Fitting a nanobody to the strands of a dehydratase

A binder that covers a surface of mixed chemistry has to bury nonpolar groups while finding partners for the polar groups it cuts off from water. This site on 3-hydroxyacyl-ACP dehydratase from Actinomycetes posed that problem. It consisted mostly of beta strands, where phenylalanine, valine and alanine lay among asparagines and charges of both signs.

The target sequence: MIDHAGIRNIIPHRHPVLLVDAVLELSPFDRIVTVKAISGSEPCYARMAEGLGSSAFAYPKPLLIESFAQSGAVLWLESIKSRGESLNGTLIFAAARNVEFHRPVYPGDTVRHTLKIDQLVGNNAFLSGRSFVGDEPVMTVAEAIAVVRPNEGIARRA

The starting nanobody (VHH): QVQLQESGGGLVQAGGSLRLSCAASGTLSKYLLLGWYRQAPGKERELVAGINILDDTDYADSVKGRFTISRDNAKNTVYLQMNSLKPEDTAVYYCAVLRRRPRPDNPLEQYWGQGTQVTVSS

Here is the predicted structure of the unmutated complex.
Amino acid sequence: MIDHAGIRNIIPHRHPVLLVDAVLELSPFDRIVTVKAISGSEPCYARMAEGLGSSAFAYPKPLLIESFAQSGAVLWLESIKSRGESLNGTLIFAAARNVEFHRPVYPGDTVRHTLKIDQLVGNNAFLSGRSFVGDEPVMTVAEAIAVVRPNEGIARRA
Amino acid sequence: QVQLQESGGGLVQAGGSLRLSCAASGTLSKYLLLGWYRQAPGKERELVAGINILDDTDYADSVKGRFTISRDNAKNTVYLQMNSLKPEDTAVYYCAVLRRRPRPDNPLEQYWGQGTQVTVSS
């Protein structure tokens, strides 16, 4: 288990865009389980008009994807660290494909992300996973791609 | 059910060039990664060059600056241009593609060609 303070030591994201609250399980090079509580105080709900119906408060799909992506970054970076390695590079969440949204997420829900590394090839990580509220799936990401680019080869000459 | 056929291997002197081709039976643009791997006698198979679905390329350190991966989606063909060849480049070279079948629970699958021999004499 990794608490929120621990997550801040793994990935560079910060409020208002640090969207992982805790790591419940982590198996290096294999899988991760994370949680993100959704509060009515989230920045995405700032300046909401009065009189809106409940459906207007669905958590934005791009933020749900971002929370999922940050969970993948934690998995990959902790995996590399577990081998005593560090990558001199920039982690980029490059794409998600075949994303299905099964039901909306609302304030008061806790999202649980379950991700796995399907394959590592060179500097590419291929991941997949599902997100849940309780027992109900809310999102499936069939194909996620993360890339680490080494810094020594970027924009600098020897 | 991806079929891959490599061609372009052979014998070449050090400093020479070869161009490997890999004809794929499927549509290249749906593969997550297209790659060239090599295996020298007594060694593990290693990734030489890859190009992902976003056209990001990646190369083994030993071949950077000498090898170039490319693709022609219209011909469903992946290429490896090998320049400034060295004896240590001698290996069987394999084309591979990485894909997931459409169903969400299908595993990622890597499909391999038969391989083509590249021999670099000193």

All structures and binding effects described here were predicted by computation, and none was measured. Numbering runs sequentially along each chain and follows no antibody scheme.

The starting nanobody touched the target with all three complementarity-determining loops (CDR1, CDR2 and CDR3) and with framework residue L47. A script chose the changes, always in the binder, and each mutant was built from the running best and compared with it.

Mutant 1. N52Y put a tyrosine in CDR2, where the asparagine had hydrogen-bonded to target N124. Predicted affinity fell sharply, and the change was dropped. The mutant could not be placed reliably on the target, so its contacts were unknown. Probably the ring was too large for a spot suited to a short amide.

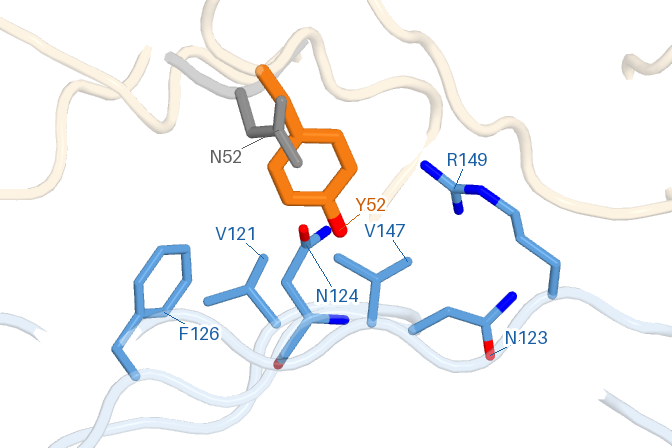
N52Y laid onto the earlier pose, with the old side chain gray, the new one orange and target residues, including N123, N124 and F126, blue. Here and below, any dashes link polar atoms that lie close in one sampled model; a bond that most other predictions lack is treated as absent in the text.

Mutant 2. D58L in CDR2 came with L108K in CDR3. The aspartate had hydrogen-bonded to the backbone of target N123, and the leucine had rested against target D118 and F126. Predicted affinity hardly moved, and neither change was kept. In a shifted pose, L58 only grazed target V121 and N124, while K108 had no lasting partner. New contacts, including a salt bridge from binder R99 to target E143, may have offset the losses.

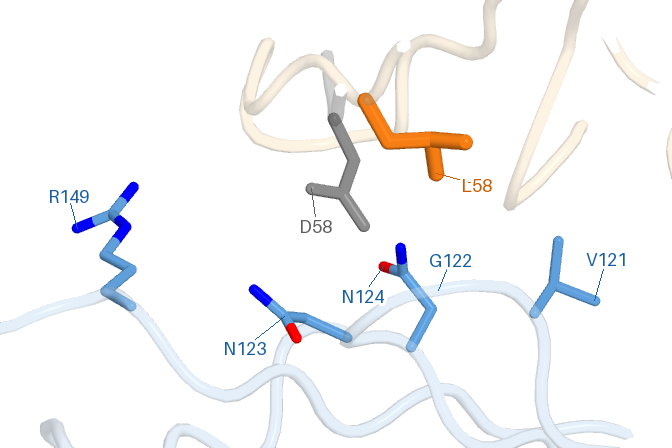
D58L beside target V121, G122, N123 and N124.

Mutant 3. L32K introduced a positive charge in CDR1, where leucine had lain against target F126 and E143. The mutant was predicted to bind far worse and was discarded. No dependable pose emerged. Although a glutamate was nearby, any attraction to it probably failed to repay the lost nonpolar packing and the cost of stripping water from lysine.

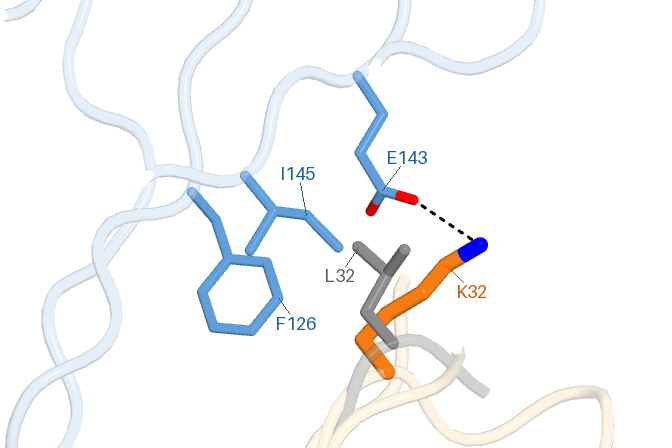
L32K with target F126, E143 and I145.

Mutant 4. L54Y enlarged a CDR2 residue that touched target A94 and A95, while L98V shortened a CDR3 residue that touched target Q119 and F126. Together they were predicted to diminish binding greatly, so the starting design stood. The binding geometry became uncertain. Crowding by tyrosine and a gap left by valine were both plausible, and the pair could not separate them.

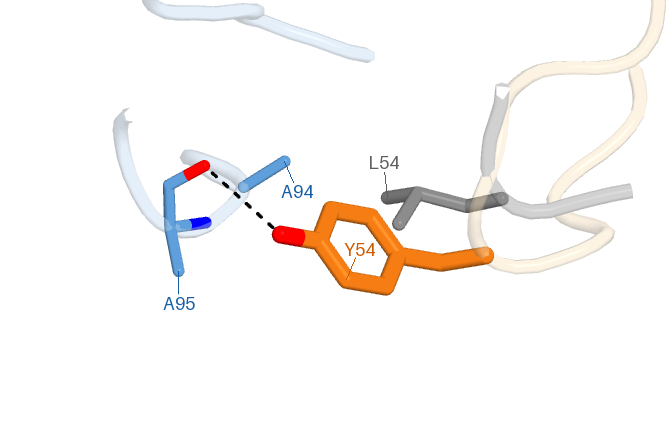
L54Y next to target A94 and A95.

Mutant 5. L32H exchanged the CDR1 leucine on target F126 and E143 for histidine. Predicted affinity fell steeply, and leucine stayed. The complex had no trustworthy arrangement. Taken with the lysine result, this suggested that the position needed a nonpolar side chain against the target's phenyl ring.

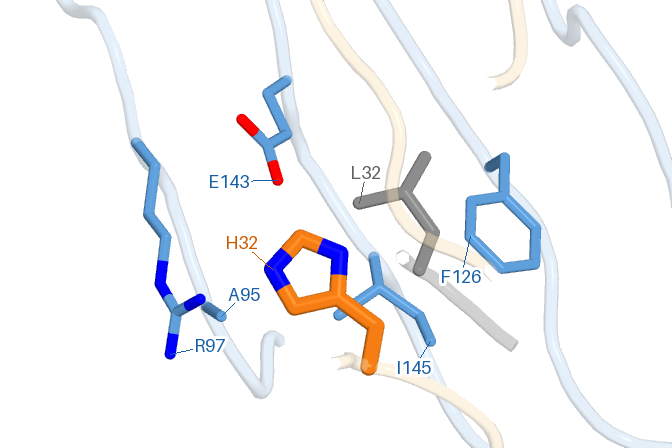
L32H among target R97, F126, E143 and I145.

Mutant 6. D56Y replaced the CDR2 aspartate that formed a salt bridge with target R149. The change was predicted to boost binding, and this mutant became the running best. Y56 still touched target R149 and also reached target A94 and V147. Covering that nonpolar patch was apparently worth more than the ion pair, which can contribute little when water competes for both charges.

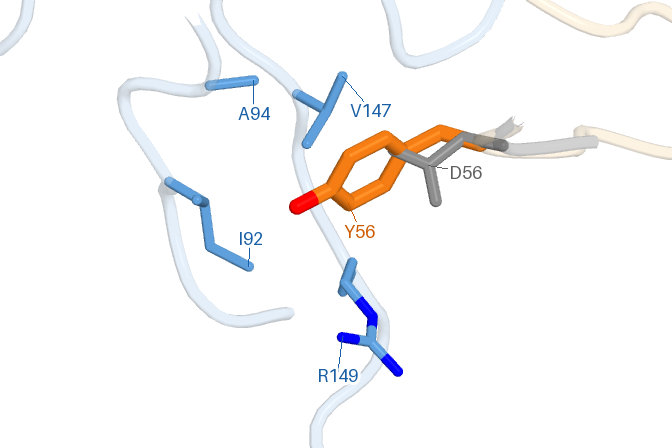
D56Y with target I92, A94, V147 and R149.

Mutant 7. L98R placed arginine where the CDR3 leucine had met target Q119 and F126. The mutant was predicted to bind much worse and was set aside. It yielded no reliable pose. A long, charged side chain was probably a poor substitute for compact hydrocarbon in this contact.

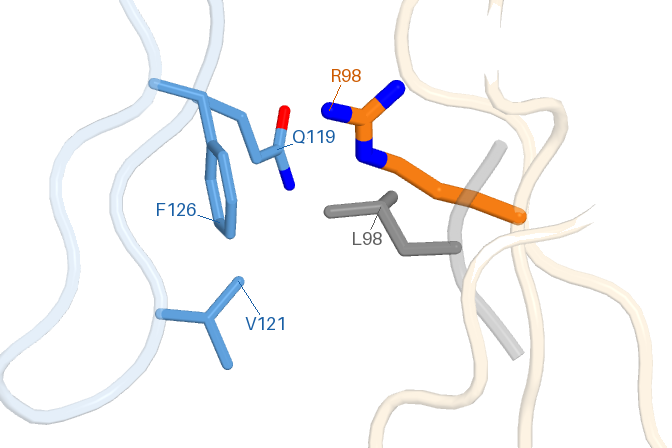
L98R laid onto the earlier pose, near target Q119, V121 and F126.

Mutant 8. D58E lengthened a CDR2 side chain by one methylene. In the running best, the aspartate touched target G122 and hydrogen-bonded to both backbone and side chain of target N123. Predicted affinity fell a long way, and aspartate was retained. With no convincing pose, the cause remained uncertain, but the extra reach may have pushed the negative charge out of register with the target loop.

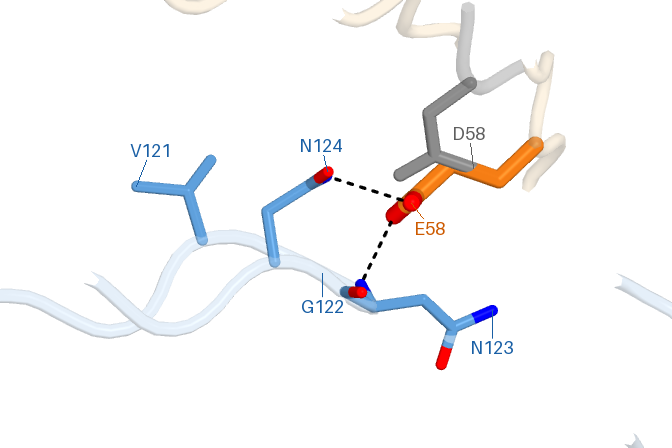
D58E near target V121, G122, N123 and N124.

Mutant 9. L33F brought an aromatic ring to a CDR1 position where leucine touched only target V121. Predicted affinity rose, and F33 joined Y56 in the running best. The ring spanned target V121, N124 and F126, probably filling space that leucine had left open. Meanwhile, binder R101 took over from R100 in a salt bridge with target D118, although it also came near the like charge of target K116.

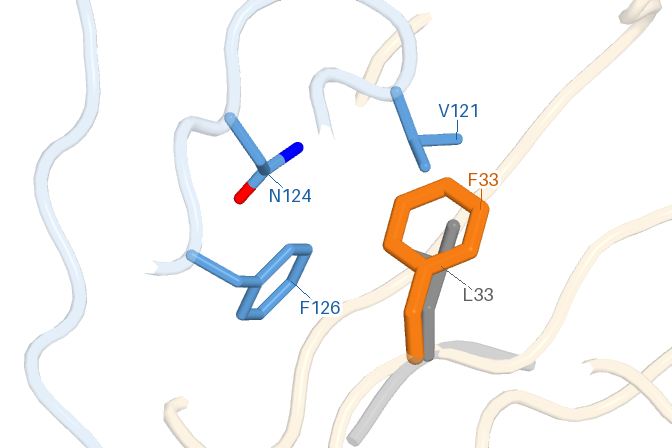
L33F with target V121, N124 and F126.

Mutant 10. D55E in CDR2 was paired with R101Y in CDR3. D55 had no persistent contact, whereas R101 paired with target D118, hydrogen-bonded to target S128 and sat near target K116. The mutant was predicted to bind worse and was not kept. The pose moved, and neither new residue engaged the target steadily, though binder R100 regained its bridge to target D118. Losing the arginine's contacts was a plausible cause, but D55E could have contributed.

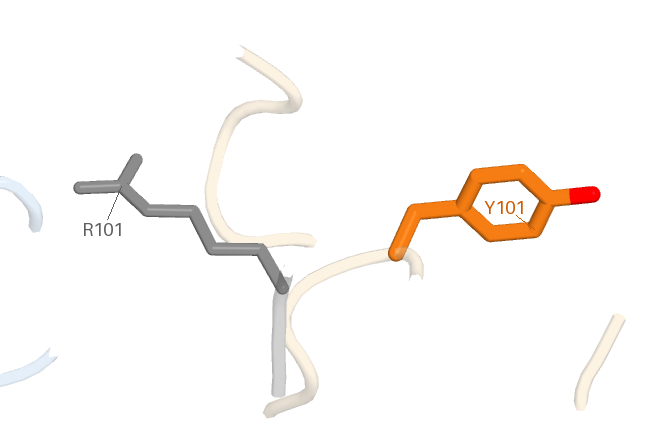
R101Y, with the old binder laid onto the new pose and no target residue close enough to draw.

Mutant 11. D58Q put a neutral amide in place of the CDR2 aspartate at target G122 and N123. Predicted affinity was essentially unchanged, so the running best kept D58. Glutamine preserved the hydrogen bond to the backbone of target N123 and made one to target N124. Since glutamine is about as long as glutamate, length alone could not explain D58E. Charge at that longer reach seemed the likelier problem, which also fitted the tolerance of leucine in mutant 2.

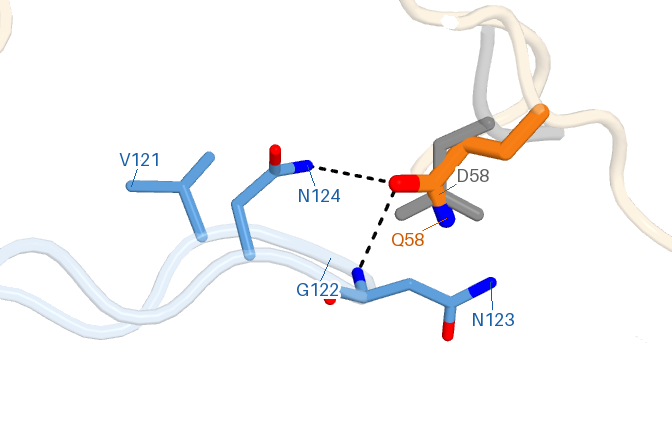
D58Q beside target G122, N123 and N124.

Mutant 12. T57Y enlarged a CDR2 threonine that had no regular target partner. The mutant was predicted to bind about equally well and was not carried forward. Y57 reached target A158, at the end of the chain, and binder L54 picked up target I145. These added contacts apparently offered little net benefit.

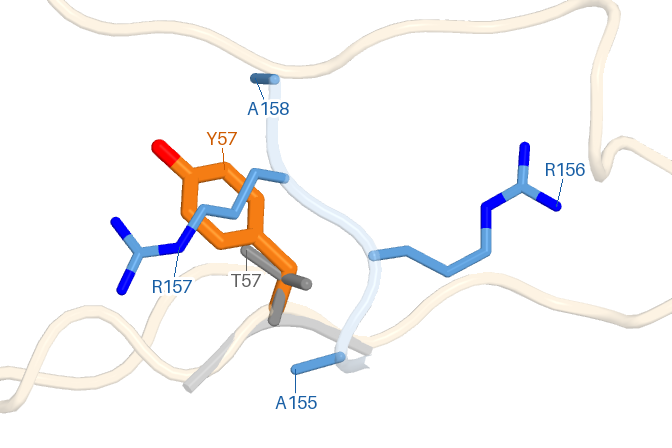
T57Y near target A155, R156, R157 and A158.

Mutant 13. L98P substituted proline for the CDR3 leucine against target Q119 and F126. This was predicted to diminish binding severely, and leucine remained. Proline held only target F126, and the pose shifted: binder L32 slid off that ring toward target R97, A144 and I145, while binder R100 lost its salt bridge with target E143. Proline's short reach and constrained backbone probably disturbed the packing well beyond its own position.

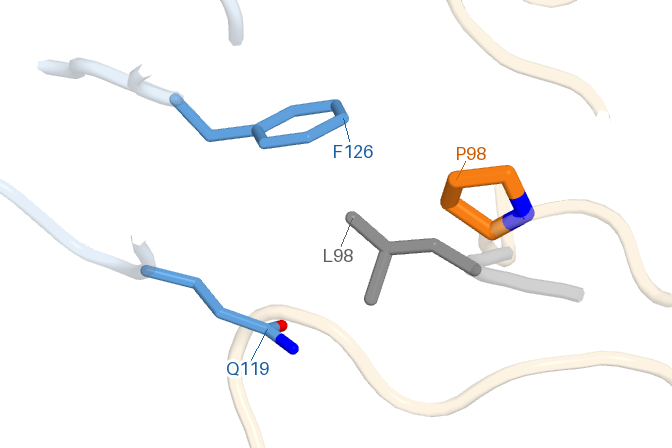
L98P with target Q119 and F126.

Mutant 14. Y56T shrank the CDR2 residue lying across target A94, V147 and R149. Predicted affinity fell, so tyrosine was retained. In an altered pose, threonine reached only target R149. Like the original aspartate, it missed the nonpolar patch, supporting the inference that tyrosine's value lay in the surface it covered.

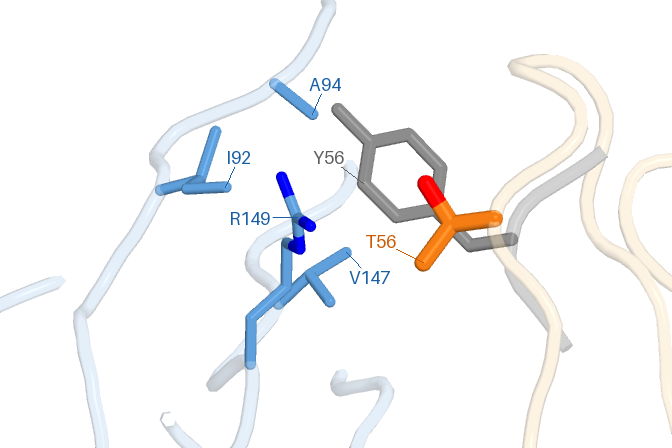
Y56T beside target I92, A94, V147 and R149.

Mutant 15. T57I made the unengaged CDR2 threonine nonpolar while preserving its branching. Predicted affinity stayed level, and the change was left behind. Isoleucine found no steady partner either, although binder L47 gained contact with target V121. Together with T57Y, this suggested that position 57 mattered little to the interface.

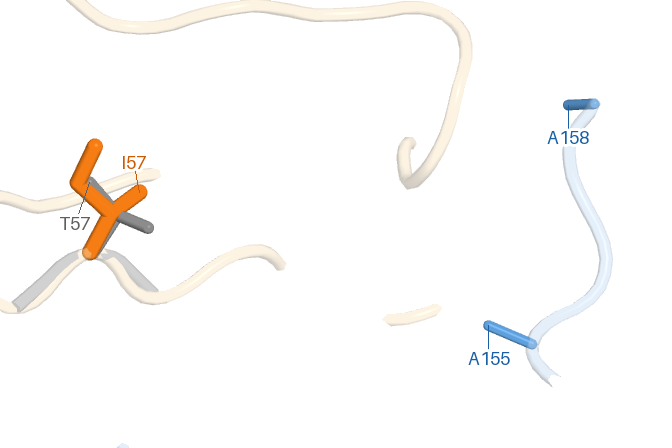
T57I near target A155 and A158.

Mutant 16. F33Y added a hydroxyl to the CDR1 ring on target V121, N124 and F126, and D105P replaced a CDR3 aspartate with no stable contact. The mutant was predicted to bind better, and both changes entered the running best. Y33 kept the same partners, and P105 made no consistent contact. Elsewhere, binder L108 gained packing against target Q119 and F126, binder R100 switched its bridge from target E143 to D118, and binder R101 left target K116 and D118. Proline may have reshaped CDR3 favorably, but neither change could be credited alone.

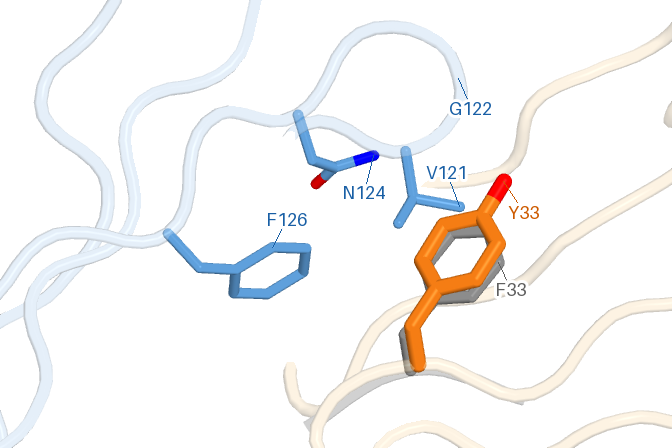
F33Y with target V121, G122, N124 and F126.

Mutant 17. Y33F removed the hydroxyl from the CDR1 ring on target V121, N124 and F126, while L98I altered the CDR3 leucine on target Q119 and F126. Predicted affinity fell markedly, and both changes were rejected. F33 kept the ring's contacts, but I98 touched target V121 in place of leucine's partners, and binder D58 lost a hydrogen bond to target N124. Earlier results at position 98 made isoleucine's different branching the likelier cause, though this mutant did not isolate it.

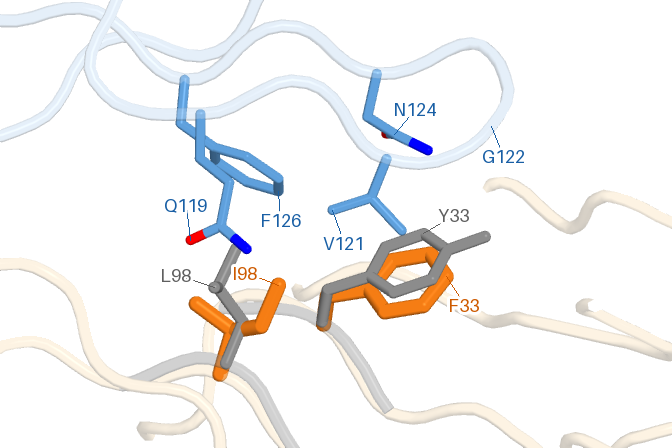
Y33F and L98I among target Q119, V121, N124 and F126.

Mutant 18. L54A trimmed the CDR2 leucine on target A94 and A95 to a methyl side chain. The change was predicted to boost binding and was kept. A54 touched only target A94, but binder S29 gained a backbone hydrogen bond to target R97, binder I53 settled against that same arginine, and binder R100 added a bridge to target E143. Removing bulk probably let the neighboring residues sit closer.

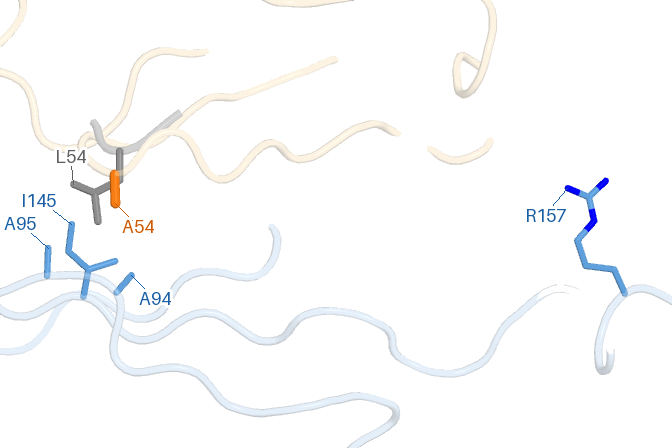
L54A with target A94, A95, I145 and R157.

Mutant 18 was the best design overall. It carried L33Y, L54A, D56Y and D105P relative to the starting nanobody, and was predicted to bind far better than that design, with a confidently modelled interface.

The final sequence: QVQLQESGGGLVQAGGSLRLSCAASGTLSKYLYLGWYRQAPGKERELVAGINIADYTDYADSVKGRFTISRDNAKNTVYLQMNSLKPEDTAVYYCAVLRRRPRPPNPLEQYWGQGTQVTVSS

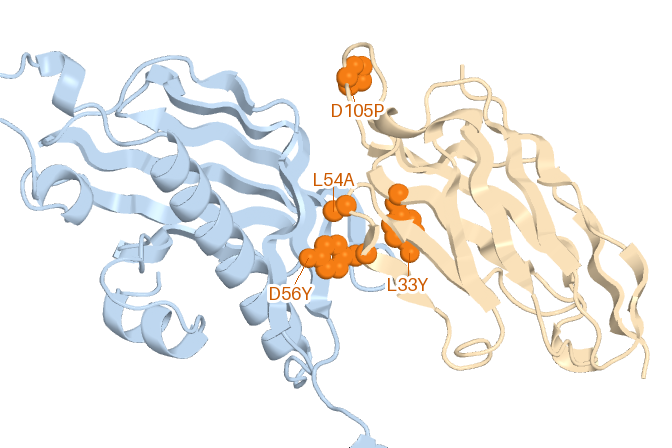
The whole final complex, with the target pale blue, the binder pale orange and the side chains that differ from the start as orange spheres.

The predictions favored a binder that surrounded target F126 with closely fitting nonpolar groups. Binder positions 32 and 98 did best as leucine, and position 33 as an aromatic residue that also covered target V121 and N124. In CDR2, tyrosine at 56 spread over target I92, A94, V147 and R149, while a small residue at 54 appeared to let CDR1 and binder I53 engage target R97.

Polar contacts completed the modelled interface. Binder N52 supplied a short amide to target N124, and either aspartate or glutamine at 58 hydrogen-bonded to the backbone of target N123. Binder R100 bridged target D118 and E143, although it was never itself varied, and binder L108 lay along target D118, Q119 and F126. Position 57 tolerated both substitutes tried.

The predictions argued against polar or charged residues at binder position 32, a bulky ring at 52, a short polar side chain at 56 and glutamate at 58. They argued most consistently for keeping L98, since every mutant that replaced it, alone or with another change, was predicted to bind far worse.